# Nanobody substitutions against a Theionarchaea G domain protein

The target is a G domain-containing protein from unclassified Theionarchaea.

Target sequence: MWKFTDLENHRCLILGELNTGKTSLTQALLNEAEALRRSIAVIDMAPHKKTGVGGKLVCDCDNNCDYYTTEIATPRLSGKTPEEVINLAELNKQRIDNLLEKYTPRDVLFINDVSIYLQRGDVKKVVSIMSLSKTCIINGYFGTKLGNDPFSQEERTKMKELQNHCDRIVWR

Starting nanobody, numbered sequentially along the chain: EVQLVESGGGVVQPGGSLRLSCVASRIIVRDETMAWYRQTPGNQRDWLATIFDYGGLAYADSVKGRFTVSRDNAKNTVYLQMNSLRPEDTALYYCRDAYYEYWGQGTLVTVSS

The two are predicted to dock like this:
Amino acid sequence: MWKFTDLENHRCLILGELNTGKTSLTQALLNEAEALRRSIAVIDMAPHKKTGVGGKLVCDCDNNCDYYTTEIATPRLSGKTPEEVINLAELNKQRIDNLLEKYTPRDVLFINDVSIYLQRGDVKKVVSIMSLSKTCIINGYFGTKLGNDPFSQEERTKMKELQNHCDRIVWR
Amino acid sequence: EVQLVESGGGVVQPGGSLRLSCVASRIIVRDETMAWYRQTPGNQRDWLATIFDYGGLAYADSVKGRFTVSRDNAKNTVYLQMNSLRPEDTALYYCRDAYYEYWGQGTLVTVSS
Repeated sequence: MWKFTDLENHRCLILGELNTGKTSLTQALLNEAEALRRSIAVIDMAPHKKTGVGGKLVCDCDNNCDYYTTEIATPRLSGKTPEEVINLAELNKQRIDNLLEKYTPRDVLFINDVSIYLQRGDVKKVVSIMSLSKTCIINGYFGTKLGNDPFSQEERTKMKELQNHCDRIVWR
Repeated sequence: EVQLVESGGGVVQPGGSLRLSCVASRIIVRDETMAWYRQTPGNQRDWLATIFDYGGLAYADSVKGRFTVSRDNAKNTVYLQMNSLRPEDTALYYCRDAYYEYWGQGTLVTVSS
């Protein structure tokens, strides 16, 4: 079992297929960071939970915790055509880019569901934001069960690129 | 390789002002997220201010309202305007490129009577 103090001062990326406990592990680590009274920013890119899919982190941030989120579509679950999937992913990218215009770095950064952004978003932007914090705990989808079409392959390629900028990889 | 050269540090009385400069080479400051940090002996570097590649600004609570980050794209330079300086602002100040993670050599600011 990973503890927050084991990951402090590292760039940790939590990867796996859907429903493998990535969000639950991230939530547990967030709760530990809050209990330690760390200065926390949470960028929550997950959709609202819907029939067992998705799910945002719960942040009890009454002191040194900033919570950033926006409305997020589910491209592969809601899109009926390849074009619609891409359009929904582009909408997510735009919404998250707008959200990040208000971002202020803290010592500890949590990102929930970064793969949603990277379907159309820029790895450089994620890396730049990560480098502004001493500790990063980031989760995202990495697998083949949602598809192996060109859209899904591009997402996976960007997630692989992000891995090169992290020093702790946790597979779920 | 990216080079960042800070300047403008010095000795100043409490309540005074300084403007720090960070001249960059081998990168285009307009396209980068750039940040200022400071460090006191025996401590880790503390984040102070960021100017994002899209132009947005962010500040640490300890300096908000007193420090202003800006850039001059024609000179490929990032600035930190420091006003209402206090003795606890005494530190070595660093400029940083967030994506490439290069640091400058630092410029010393001393706030004392």

All structures and effects on binding described here are computed, not measured.

## The CDR3 and CDR2 tyrosines

What does Y99I do in the binder's CDR3? It is predicted to weaken binding greatly compared with the starting design, which remains the reference. Tyr99 lies against target Lys124 and Val127, both helical residues, whereas the isoleucine mutant cannot be placed reliably on the target. A branched hydrophobic group seems a poor replacement for the long, flat ring.

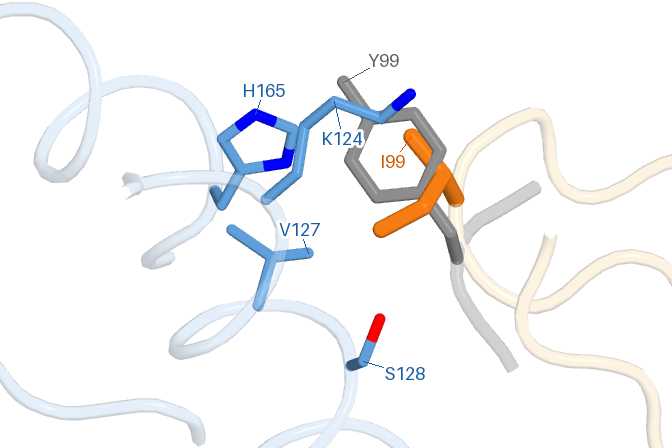
Y99I, with the old side chain in gray, the new one in orange, and target Lys124, Val127, Ser128 and His165 in blue. Throughout, dashed lines are the polar contacts of just the one model drawn; a bond that most other predictions lack is treated as absent in the text.

How does Y54F, in CDR2, fare? Predicted affinity rises sharply, and this mutant becomes the reference. Tyr54 makes a hydrogen bond to the backbone of target Leu100 and rests against target Glu101 and Lys125. Phe54 gives up that bond and sits against Leu100 and Glu101. Perhaps the hydrogen bond does not repay the cost of taking the hydroxyl out of water, so a plain ring suits the site better.

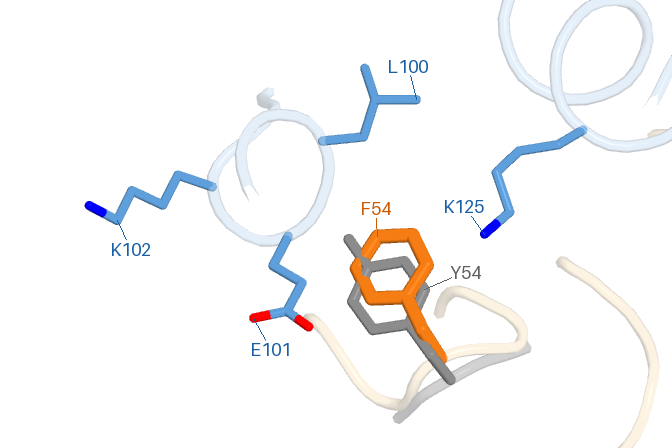
Y54F beside target Leu100, Glu101, Lys102 and Lys125.

With Phe54 in place, what follows from Y99S? The substitution is predicted to weaken binding severely and is not kept. In the current reference, binder Tyr99 touches target His165 as well as Lys124 and Val127. With serine, no dependable complex emerges. Serine retains a hydroxyl but is probably too short to reach the surface that the ring covers.

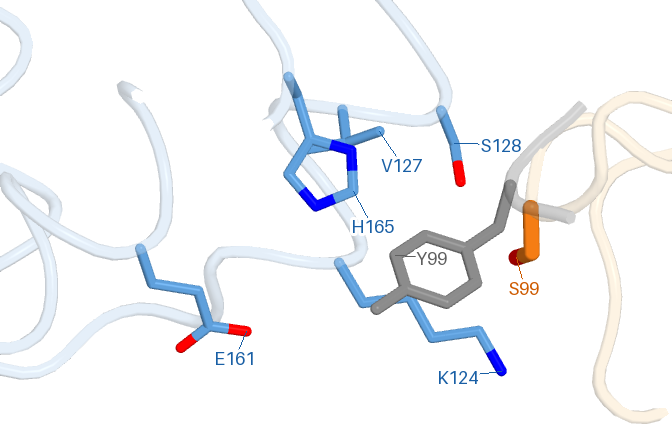
Y99S laid onto the reference pose, with target Lys124, Val127, Ser128, Glu161 and His165.

And Y99H, at the same position? Predicted affinity falls far below that of the reference. The tyrosine spans target Lys124, Val127 and His165, but the histidine mutant's position on the target is uncertain. Although histidine is aromatic, its smaller, more polar ring may be a poor partner for valine and the hydrocarbon stem of lysine.

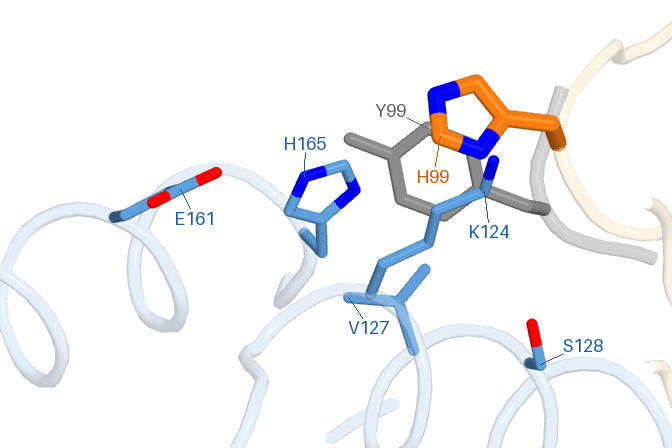
Y99H near target Lys124, Val127, Ser128, Glu161 and His165.

## Around target Lys124

What is the effect of D31W in CDR1? It is predicted to weaken binding by a wide margin, so Asp31 stays. The aspartate only grazes target Lys124, and the tryptophan mutant has no well-defined binding mode. So faint a contact does not explain the loss, though removing a negative charge near the lysine or disturbing the loop could contribute.

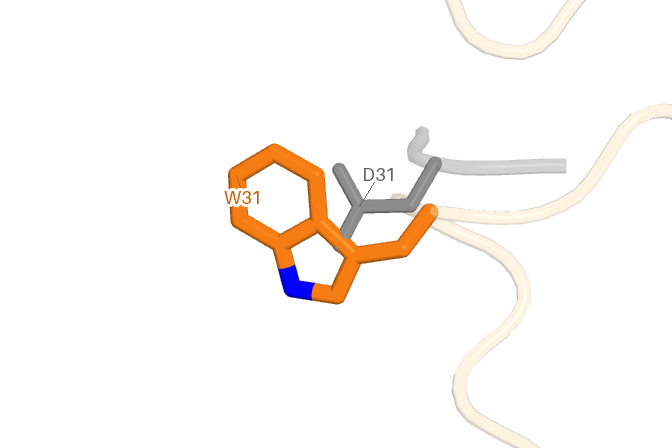
D31W, with no target residue close enough to be drawn.

How does Y99F compare with the reference? Predicted affinity falls, though less steeply than with the earlier substitutions here, and Tyr99 is retained. Phe99 meets target Lys124, Val127 and His165, just as tyrosine does. This suggests that the six-membered ring does much of the work, while the hydroxyl adds something these contacts do not reveal. The same chemical change thus has opposite predicted effects at binder positions 54 and 99.

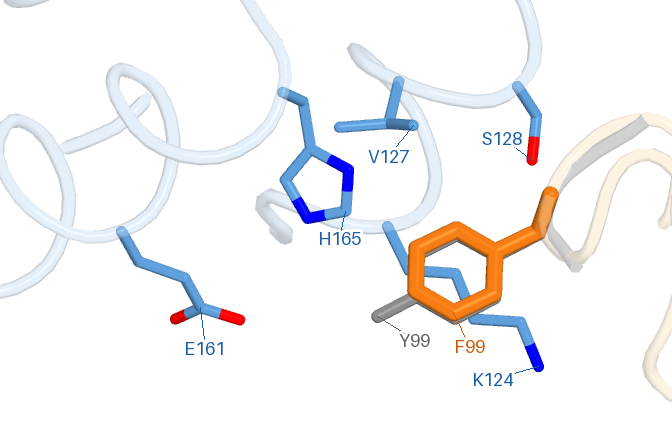
Y99F among target Lys124, Val127, Ser128, Glu161 and His165.

## CDR2 and the target loop around Thr104

What happens with T50Y in CDR2? A large fall in predicted affinity leaves the reference unchanged. Thr50 only brushes target Pro105 and Leu132, while Tyr50 presses against both and forms a hydrogen bond to the backbone of target Tyr103. Meanwhile, binder Phe52 trades target Tyr103 and Leu132 for Leu100 and Ile129. The new ring may displace its neighbor from a better seat, costing more than its own contacts gain.

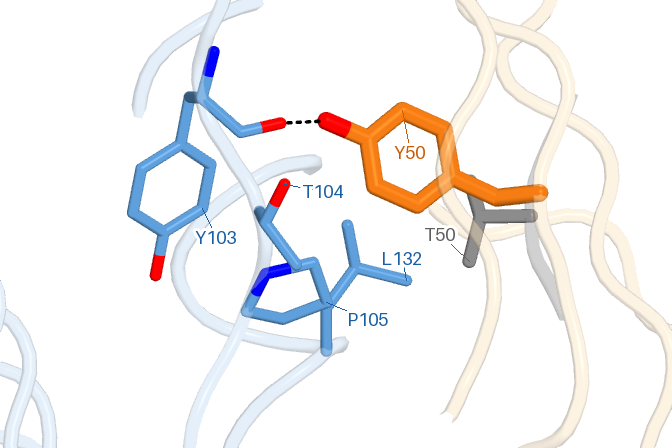
T50Y with target Tyr103, Thr104, Pro105 and Leu132.

Where does A58K, also in CDR2, leave the design? It is predicted to weaken binding markedly and is set aside. Ala58 sits against target Thr104. Lys58 instead lies along target Lys102 and Tyr103, with a hydrogen bond to the Lys102 backbone. Elsewhere, binder Phe52 loses target Tyr103 and binder Phe54 loses target Leu100. The longer side chain appears to gain its contacts at the expense of the aromatic packing.

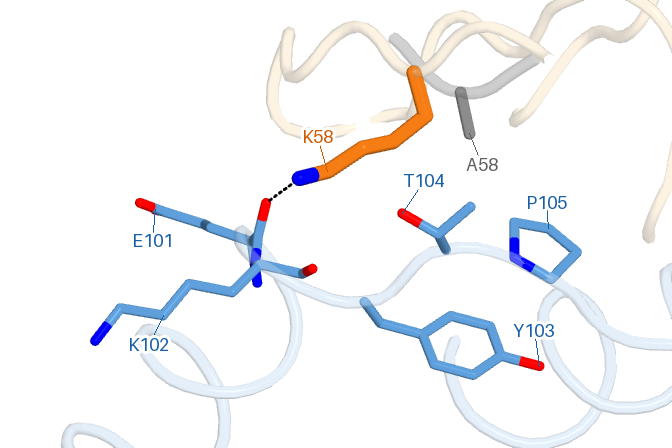
A58K alongside the target stretch from Glu101 to Pro105.

What does the CDR2 substitution F52D bring? Predicted affinity falls steeply, and Phe52 stays. Its ring nestles against target Tyr103 and Leu132. The mutant is modelled in a different pose, where Asp52 forms a salt bridge with target Arg95. A carboxylate is probably unwelcome on the original hydrophobic patch, and the new ion pair does not appear to make up for leaving it.

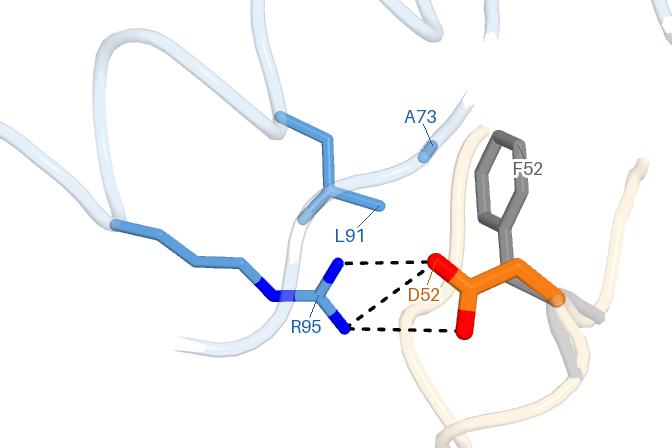
F52D with the old binder laid onto the new pose, showing target Ala73, Leu91 and Arg95.

## Across the three binding loops

Back in CDR3, how does Y99E fare? This substitution is predicted to weaken binding greatly. Tyr99 covers target Lys124, Val127 and His165, while the glutamate mutant yields no trustworthy arrangement. Glutamate could in principle pair with the lysine, but taken with the isoleucine, serine, histidine and phenylalanine results, this outcome suggests that a large aromatic surface matters more here than complementary charge.

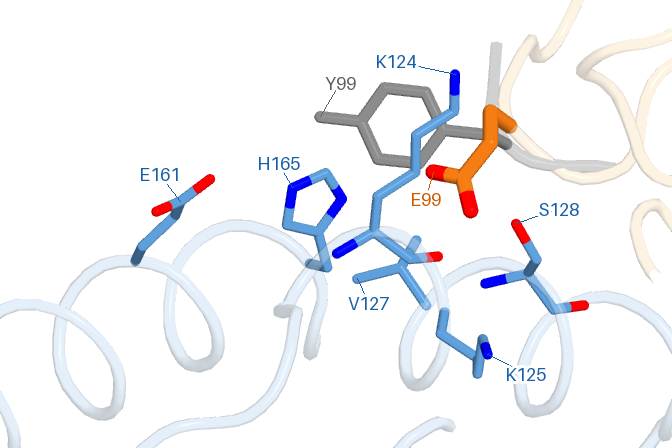
Y99E laid onto the reference pose, with target Lys124, Lys125, Val127, Ser128, Glu161 and His165.

What comes of T50R in CDR2? Predicted affinity falls a long way, so Thr50 is kept. Threonine makes glancing contact with target Pro105 and Leu132, and with arginine the complex cannot be modelled with confidence. Both tyrosine and arginine are much larger than threonine, so limited room is a plausible shared cause. Arginine would also bring a charge to a nonpolar spot.

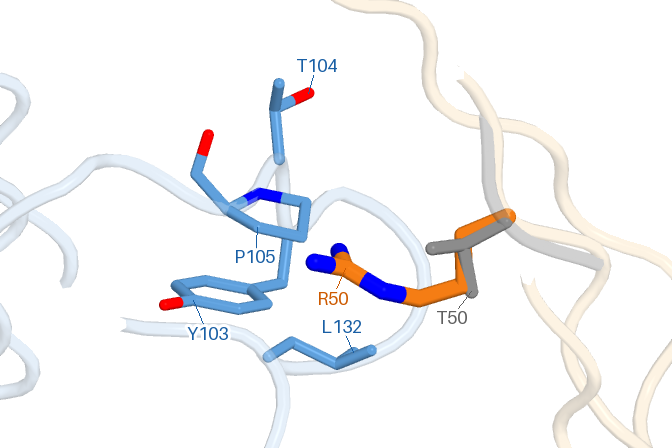
T50R laid onto the reference pose, near target Tyr103, Thr104, Pro105 and Leu132.

What does I28T do in CDR1? It is predicted to strengthen binding, and the reference now carries I28T/Y54F. Neither Ile28 nor Thr28 makes a lasting contact with the target, so the contacts do not explain the gain. A smaller, more polar side chain might favor a useful shape of CDR1, but that is conjecture.

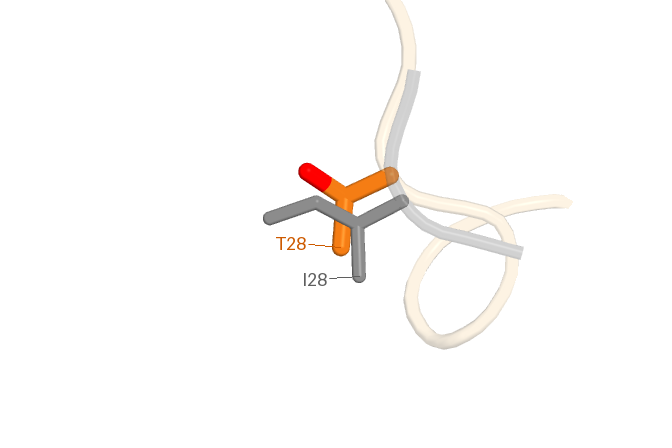
I28T, with no target residue near enough to be shown.

How does the design respond to A35F, at the end of CDR1? Predicted affinity falls sharply from that of the new reference, which keeps Ala35. The alanine is just within reach of target Leu132, and the phenylalanine mutant finds no convincing placement. Although phenylalanine and leucine often pair well, there is probably too little space here for a ring.

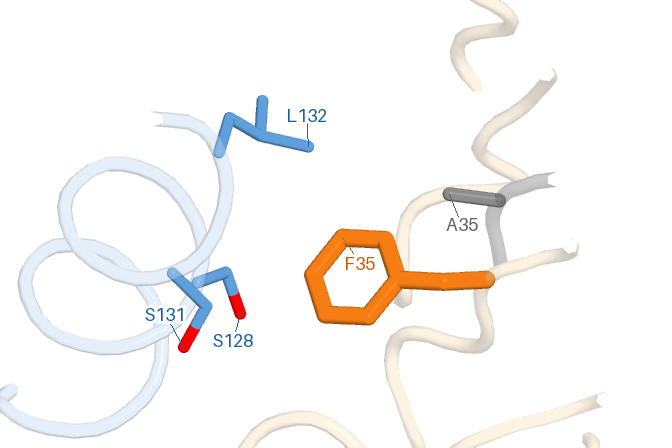
A35F beside target Ser128, Ser131 and Leu132.

What about A98S in CDR3? The substitution is predicted to weaken binding severely and is dropped. Ala98 fits against target Ser128, and its backbone makes a hydrogen bond to target Ser131. How the serine mutant would sit is unclear. Serine has the same backbone groups available, so the likelier trouble is its added hydroxyl, which may crowd a close fit or be buried without a partner.

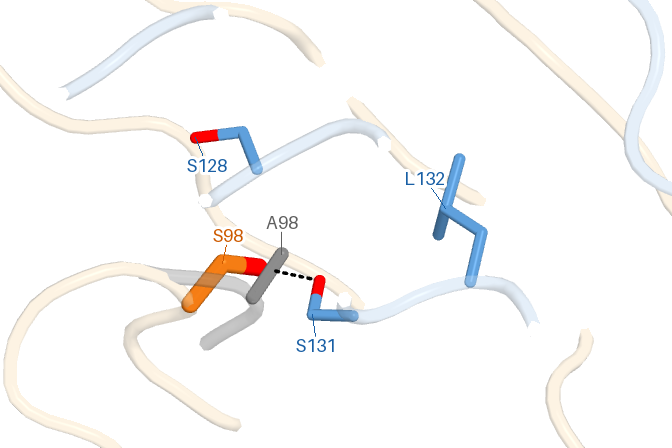
A98S with target Ser128, Ser131 and Leu132.

What is the result of A58Y in CDR2? Here predicted affinity falls heavily, and the reference stands. Ala58 rests on target Thr104, whereas the tyrosine mutant gives no reliable bound structure. Lysine and tyrosine differ in chemistry yet both fare badly at this position, which points to size as the common problem.

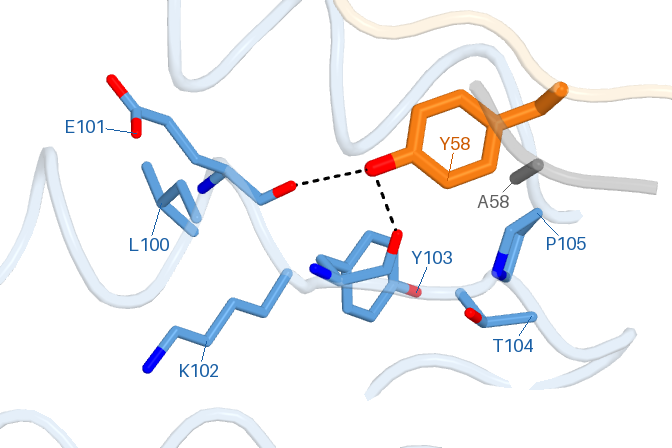
A58Y next to the target stretch from Leu100 to Pro105.

How does F54D, in the same loop, compare? It is predicted to weaken binding greatly, so Phe54 remains. In this reference the ring lies against target Leu100, Glu101 and Lys125, but with aspartate the binding geometry is unresolved. The substitution removes a broad nonpolar surface and could put a negative charge near target Glu101. Of the three residues compared here, the least polar fares best.

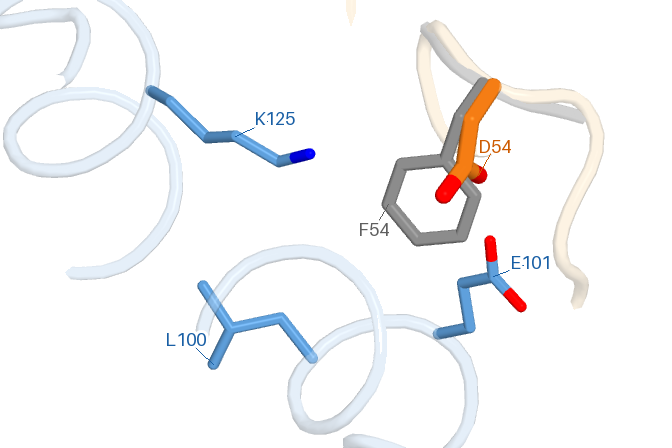
F54D laid onto the reference pose, with target Leu100, Glu101 and Lys125.

What follows from E32K in CDR1? Predicted affinity falls steeply, and the substitution is not carried forward. Binder Glu32 forms a salt bridge with target Lys124, and the lysine mutant cannot be positioned with any certainty. Reversing the charge would replace an attraction with a repulsion, which is the likely reason for the loss.

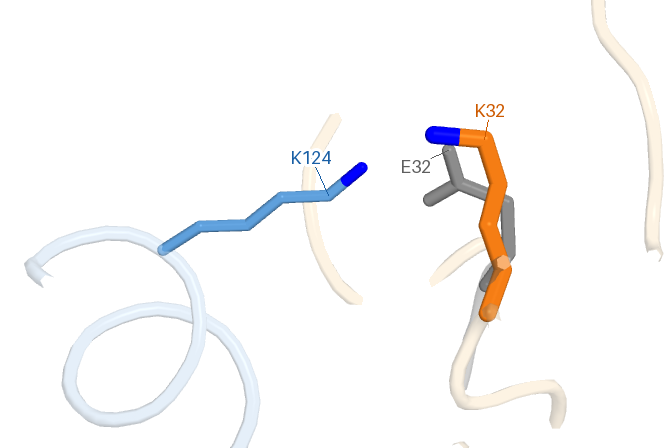
E32K with target Lys124.

## The whole interface

The best design overall is I28T/Y54F. Its predicted affinity is far above that of the starting nanobody, and its interface is modelled with confidence.

Final sequence: EVQLVESGGGVVQPGGSLRLSCVASRITVRDETMAWYRQTPGNQRDWLATIFDFGGLAYADSVKGRFTVSRDNAKNTVYLQMNSLRPEDTALYYCRDAYYEYWGQGTLVTVSS

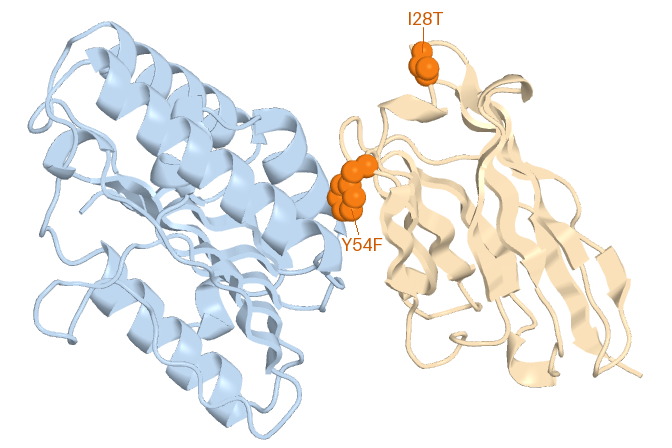
The final complex, with the target in pale blue, the binder in pale orange, and the side chains changed by I28T/Y54F as orange spheres.

Several contacts in this model are untested by substitution. In the binder's framework, Gln44 makes a hydrogen bond to target Lys134, and Trp47 leans on target Pro105. In CDR3, binder Glu101 forms a salt bridge with target Arg11 and touches target Ser131. Binder Arg96 makes a hydrogen bond to the Ser131 backbone, despite lying near the like charge of Arg11.

Against this target, the predictions favor three aromatic anchors on the binder. Position 99 does best with tyrosine against target Lys124, Val127 and His165, with phenylalanine the least costly replacement tried. Position 52 suits phenylalanine against target Tyr103 and Leu132. Position 54 prefers phenylalanine to tyrosine beside target Leu100, Glu101 and Lys125. In CDR1, the predictions favor a negative Glu32 opposite target Lys124, aspartate over tryptophan at 31, and threonine over isoleucine at 28, away from direct contact.

Around those anchors, the predictions favor keeping binder Ala35, Thr50, Ala58 and Ala98 small. They argue against adding bulk at these positions, replacing the anchoring rings with smaller or charged groups, and reversing the charge at 32. They also give no reason to pursue a new hydrogen bond or salt bridge that comes at the cost of the existing aromatic packing.